The target was the OmpA-like domain of motility protein B from Escherichia coli O157:H7: LRIQIIDSQNRPMFRTGSADVEPYMRDILRAIAPVLNGIPNRISLSGHTDDFPYASGEKGYSNWELSADRANASRRELMVGGLDSGKVLRVVGMAATMRLSDRGPDDAVNRRISLLVLNKQ

The starting binder was a nanobody, numbered sequentially along its chain: EVQLVESGGGVVQPGGSLRLSCAASGFTISSYVMYWYRQAAGIERELIAAIKPSGGTYYVDSVKGRFTISRDNSENTMYLQMNSLRAEDTGLYYCARLNSDSAGGVYISFSLSWGQGTLVTVSS

All structures and effects on binding here were computed predictions, not laboratory measurements.

## Design 1

For Y58W/S100F/V106T/S109P, the model expected binding to fall below the starting binder's. In CDR2, W58 still lay against target P34 and G82 but lacked the tyrosine's hydrogen bond to the target G81 backbone. In CDR3, P109 met target I6 and S8, while F100 and T106 made little or no contact. Binder V33 and L98 also lost their hold on target V35 and I32, which may have contributed. The starting binder remained the running best.

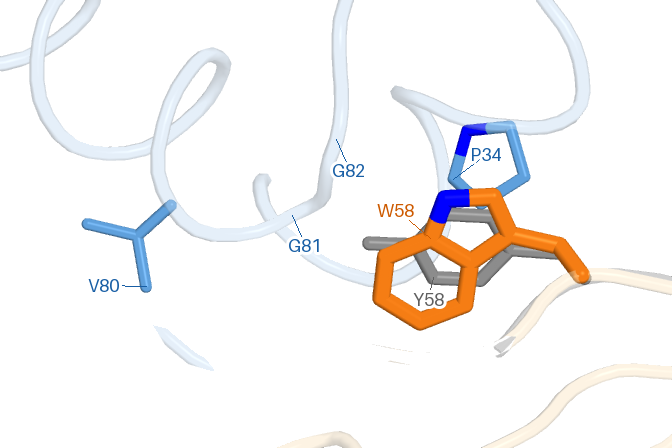
Y58W beside target P34, G81 and G82, with the old side chain gray, the new one orange and target residues blue. The close-ups each come from a single predicted structure, whose polar contacts are dashed; some don't hold up in repeat predictions, and the text doesn't count them.

## Design 2

With Y35I/S109L/S111L/L112W, predicted binding suffered badly. Y35 in CDR1 had hydrogen-bonded to the backbone of target A31, and S111 in CDR3 to target S8, bonds that aliphatic side chains cannot make. Tryptophan may also have crowded the target helix at D27, I28 and A31. No reliable complex emerged to check these ideas against, and the set was dropped.

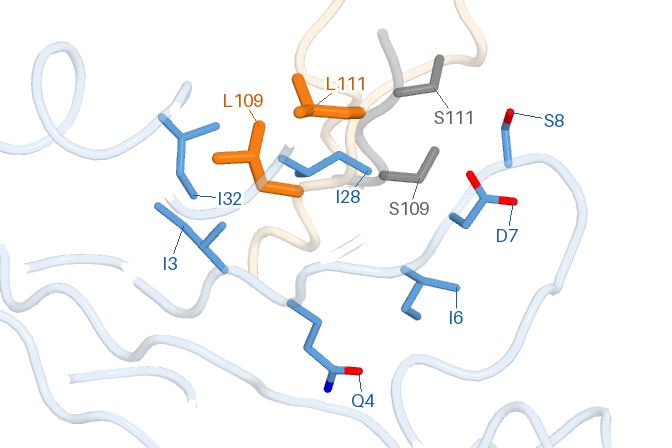
S111L and S109L near target Q4, I6, S8 and I28.

## Design 3

If L98A was applied, binding was predicted to go down sharply. This CDR3 leucine had rested on target I32, and with alanine the model could not place the binder convincingly. Since nothing else changed, the leucine's hydrophobic reach probably mattered, whether for covering the target helix or supporting CDR3. L98 stayed.

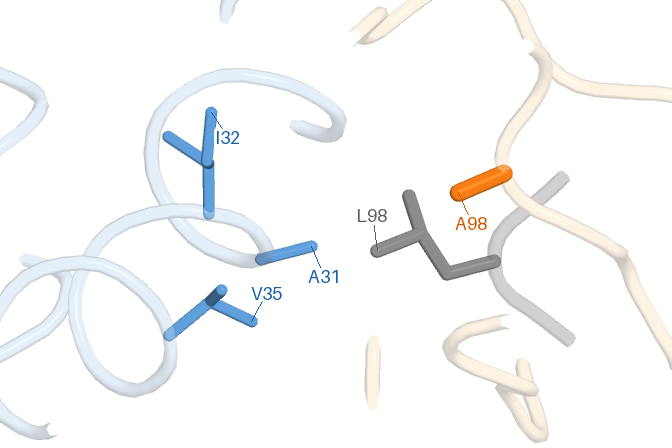
L98A facing target A31, I32 and V35.

## Design 4

Against the running best, the Y58R variant was predicted to bind about the same. Arginine gave up the tyrosine's hydrogen bond to target G81 and only grazed target P34 and N37, while binder Y107 picked up target L100. That hydrogen bond therefore looked dispensable, though the mutation was not kept.

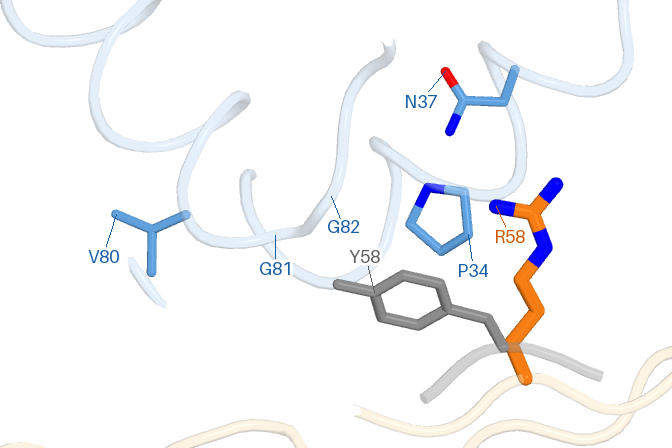
Y58R near target P34, N37, G81 and G82.

## Design 5

For Y35W/V106Y/I108A/F110Y, the model expected binding to fall steeply. The set replaced binder Y35, which had bonded to target A31, shortened I108, which had covered target I3, and added a hydroxyl to the ring against target I32. The resulting complex was too uncertain to pin the loss on any one mutation, and none was retained.

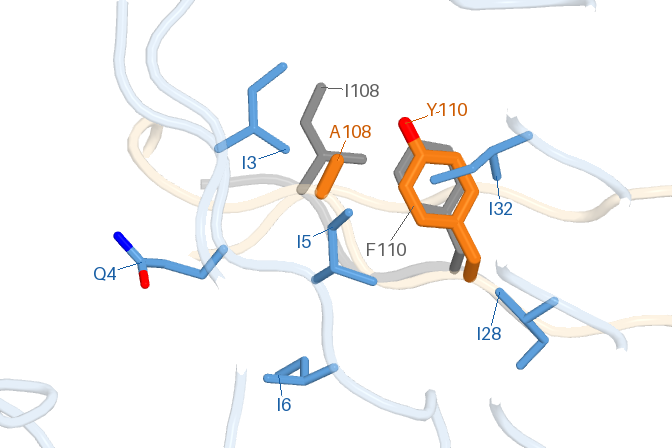
F110Y and I108A with target I3, I5, I6 and I32.

## Design 6

As for V33L/Y35M/I108L/F110N, modelled binding suffered heavily. Methionine could not reproduce the hydrogen bond from binder Y35 to target A31, and asparagine put a small polar group where binder F110 had covered target I32. Both were plausible costs, but no dependable binding arrangement was found. The running best stood.

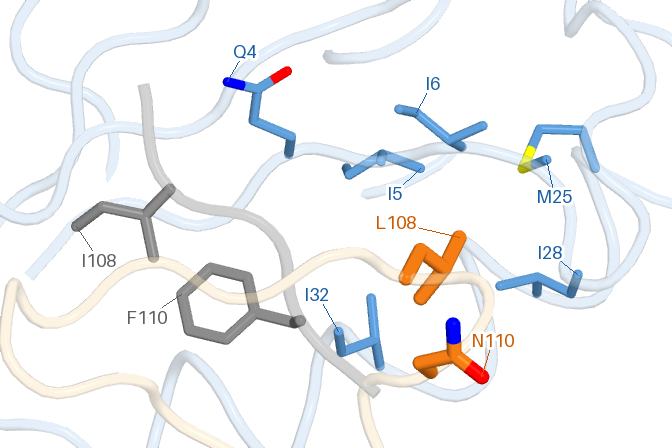
I108L and F110N near target I5, I6, I28 and I32, with the old binder laid onto the new pose.

## Design 7

With S111T applied, binding was expected to stay roughly flat. The CDR3 serine's hydrogen bond to target S8 became a packing contact, and binder F110 lost its backbone pairing with target I6. The spot seemed to tolerate an extra methyl group without profiting from it, so serine stayed.

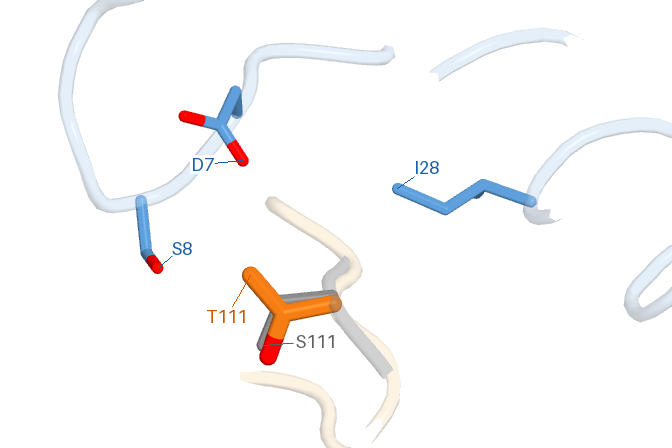
S111T beside target D7, S8 and I28.

## Design 8

The S109I variant was predicted to bind more weakly than the running best. Where serine had only skimmed the target strand, isoleucine nestled against target I3, I5 and I28 and paired its backbone with target Q4 and I6. However, the binder shifted, taking framework Y37 off target D27 and CDR1 V33 off target V35. The gain on the strand apparently came at the helix's expense, and the mutation was not adopted here.

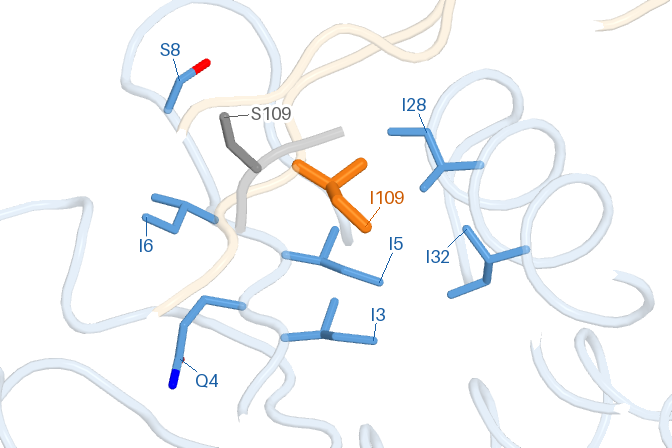
S109I among target I3, Q4, I5, I6 and I28.

## Design 9

For L112I, the model expected binding to rise slightly. The CDR3 leucine had touched target D27, I28 and A31, whereas isoleucine kept D27 and I28. Branching closer to the backbone may have suited this stretch of helix, though the contacts did not explain the gain. This became the running best.

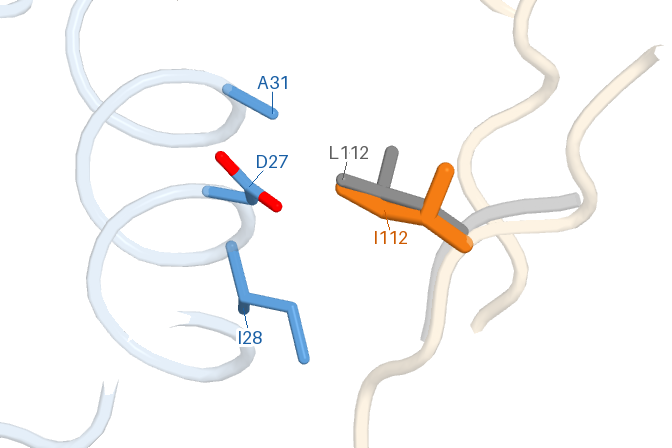
L112I against target D27, I28 and A31.

## Design 10

With V33T/K52R/D101Y/F110Y, predicted binding improved. K52 in CDR2 had lacked a steady partner, but arginine, with its long reach and hydrogen-bond donors, bonded to the target P34 backbone and lay against target G38. Binder T33 settled onto target V35, and Y101 reached target S8. Binder Y110 kept the ring's contacts with target I28 and I32, adding target I5 and backbone hydrogen bonds to S8. Credit could not be divided, and all four were carried forward.

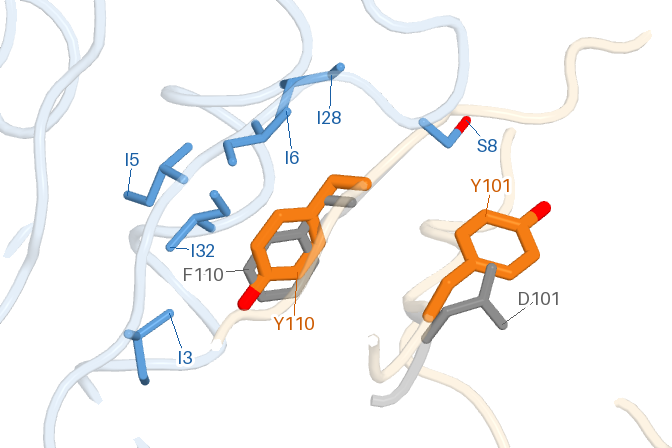
F110Y and D101Y near target I5, S8, I28 and I32.

## Design 11

If S54D/Y58W/V106E/S109I was applied, binding was predicted to go up. Binder E106 formed a salt bridge with target R2 and a hydrogen bond to Q4, neither possible for a valine side chain. Binder I109 lay against target I3 and I32, and the backbones of Y107 and I109 paired with target R2, Q4 and I6, much like an added β-strand. In CDR2, W58 covered target G81 and G82, while D54 only brushed target G38.

S109I alone had weakened predicted binding, so its effect may have depended on the surrounding mutations, or they may have outweighed it. The whole set was kept.

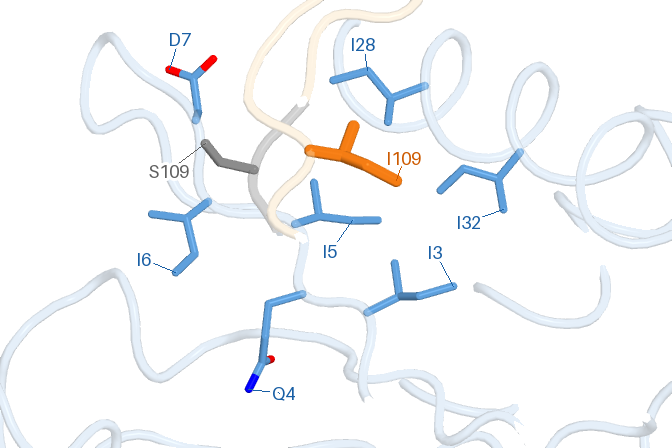
S109I alongside target I3, Q4, I6 and I32.

## Design 12

Set against the running best, Y35V/L98F/G105W/E106K was predicted to bind far more weakly. Binder Y35 and L98, both seated on target A31, were replaced, and lysine put a positive charge where glutamate had paired with target R2. Tryptophan may also have restricted the loop at binder position 105. With no trustworthy complex, the cause stayed unresolved, and the set was discarded.

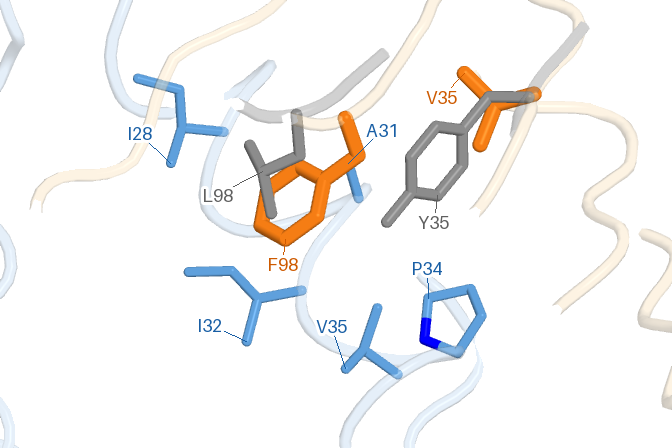
L98F and Y35V facing target A31, I32, P34 and V35.

## Design 13

For S111G, the model expected binding to hold about level. Serine had by now only faint contact with target S8 and I28, and glycine was similarly loose near target I6, Y24 and I28. This side chain seemed to contribute little, and the running best was unchanged.

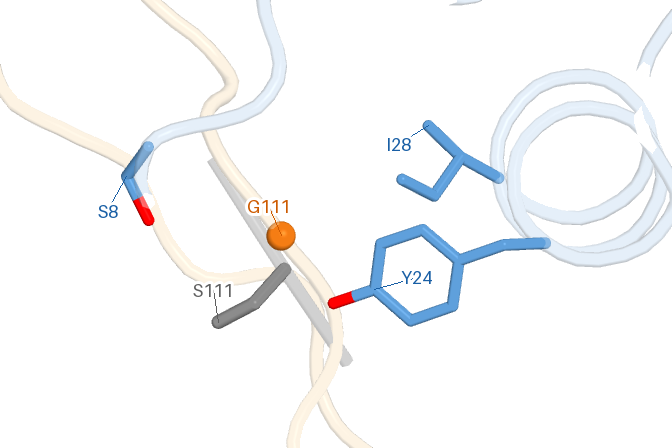
S111G near target S8, Y24 and I28.

## Design 14

In the case of R52Q/E106L/Y107R/I109T, computed binding was essentially unaffected. Binder Q52 preserved the hydrogen bond to the target P34 backbone. L106 lost the salt bridge to target R2, but R107 made one with target D102. Backbone pairing disappeared at binder positions 107 and 109, while I108 paired with target Q4 instead. These exchanges may have cancelled out, and none was carried forward.

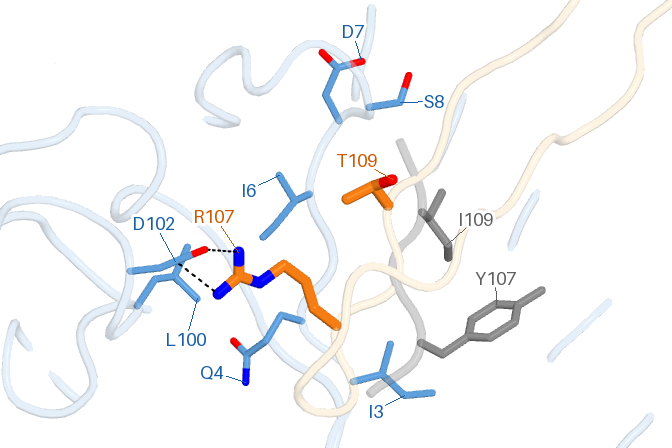
I109T and Y107R with target Q4, I6, S8 and D102.

## Design 15

With T33S/W58R/Y107W/I108H applied, binding was expected to go down. The smaller S33 scarcely reached target V35, H108 lost the isoleucine's contact with target I6, and binder R52 lost its hydrogen bond to target P34. Binder W107 kept the strand pairing and R58 gained a salt bridge to target D84, but these apparently could not compensate. The set was dropped.

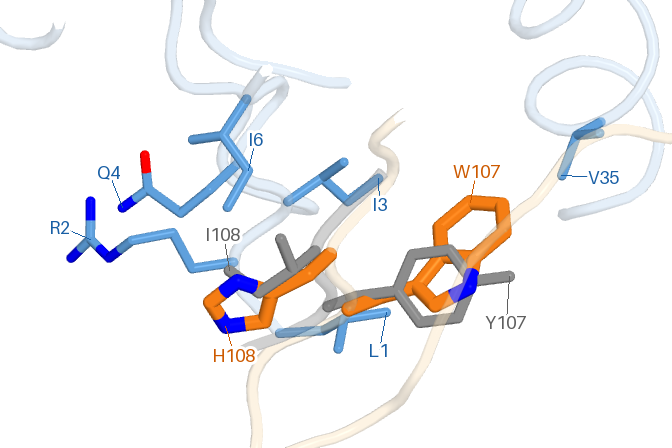
Y107W and I108H near target R2, I3, Q4, I6 and V35.

## Design 16

The A103R variant was predicted to bind slightly more tightly than the running best. This CDR3 alanine had no steady target contact, and arginine just reached target I6 and D102. Attraction to the aspartate was a possible reason, although no salt bridge appeared. The mutation was kept.

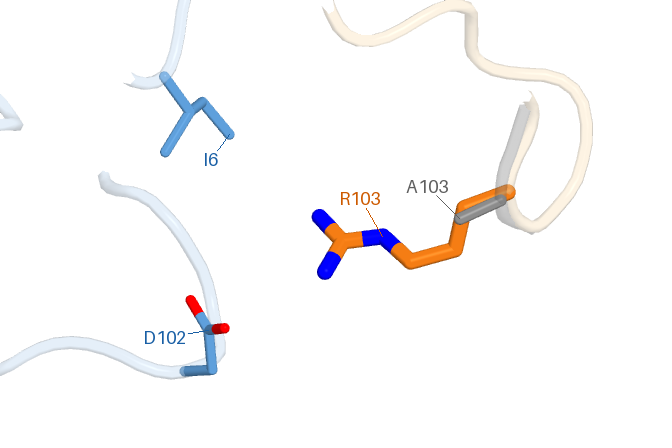
A103R near target I6 and D102.

## Design 17

For A50Y/W58L/E106R/I109S, the model expected binding to fall a long way. Binder L58 lost the tryptophan's footing on target G81 and G82. S109 gave up both the hydrophobic contact with target I3 and I32 and its strand pairing, while R106 brought a like charge toward target R2, though their backbones paired. Binder Y50 still met target P34, but the whole nanobody shifted, pulling T33 off target V35 and L47 off target R30. Nothing was retained.

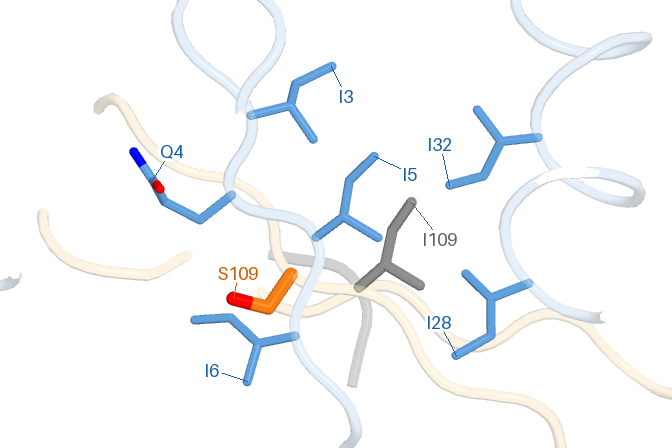
I109S beside target I3, Q4, I6 and I32.

## Design 18

With W58F/S102Y/Y110F/S111G, predicted binding suffered. Binder F58 still covered target G81 and G82, and Y102 found no steady partner. F110 traded the tyrosine's interactions with target S8 for contacts with target I6 and Y24, and binder L98 came off target I32. S111G alone had been neutral, making Y110F a reasonable suspect, though it was not isolated. The running best stood.

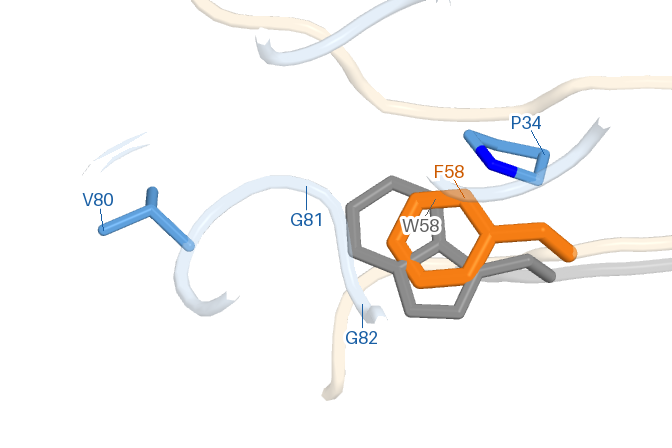
W58F against target P34, G81 and G82.

## The overall best design

The overall best was design 16: EVQLVESGGGVVQPGGSLRLSCAASGFTISSYTMYWYRQAAGIERELIAAIRPDGGTWYVDSVKGRFTISRDNSENTMYLQMNSLRAEDTGLYYCARLNSYSRGGEYIIYSISWGQGTLVTVSS

It carried V33T/K52R/S54D/Y58W/D101Y/A103R/V106E/S109I/F110Y/L112I and was predicted to bind far better than the starting nanobody, with moderate confidence in the modelled interface.

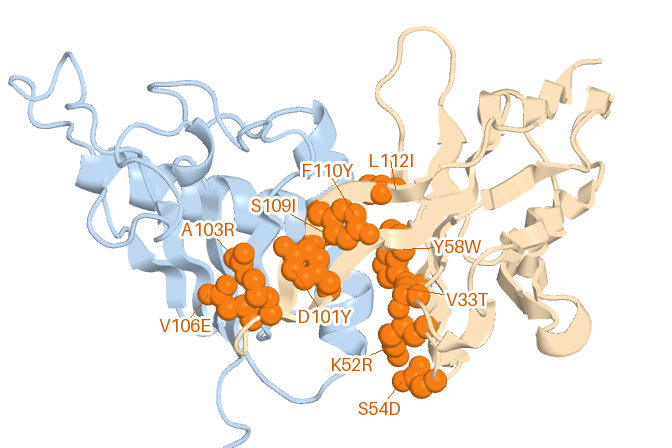
The whole final complex, with the target pale blue, the binder pale orange and side chains that differ from the start as orange spheres.

## What the predictions favored

The predictions favored a binder that held the target's first strand and neighboring helix together. Along the strand, that meant backbone pairing from binder Y107 and I109, extended by Y110 to target S8, with hydrophobic side chains at 107 to 109 covering target I3, I6 and I32. Glutamate at binder 106 suited target R2 and Q4, though a rearranged loop without it did about as well.

On the helix, the clearest preference was leucine at binder 98, against target I28, A31 and I32, with a slight preference for isoleucine at 112. Tyrosine at binder 35 bonded to target A31, and every design replacing it fared far worse, although always alongside other mutations. Binder T33 covered target V35, and a hydrogen-bond donor at 52 suited the target P34 backbone. Framework Y37, E44, L47 and W114 met the target's charged R26, D27 and R30 patch but were never varied. The best design had an aromatic ring at 58 over target G81 and G82, though arginine had been tolerated there earlier, as had threonine or glycine at 111.

The predictions argued against shrinking binder L98 and, less directly, against replacing Y35, putting a small polar residue at 110, or placing a positive charge at 106 beside target R2. They also disfavored gaining strand contacts by pulling the binder off the helix.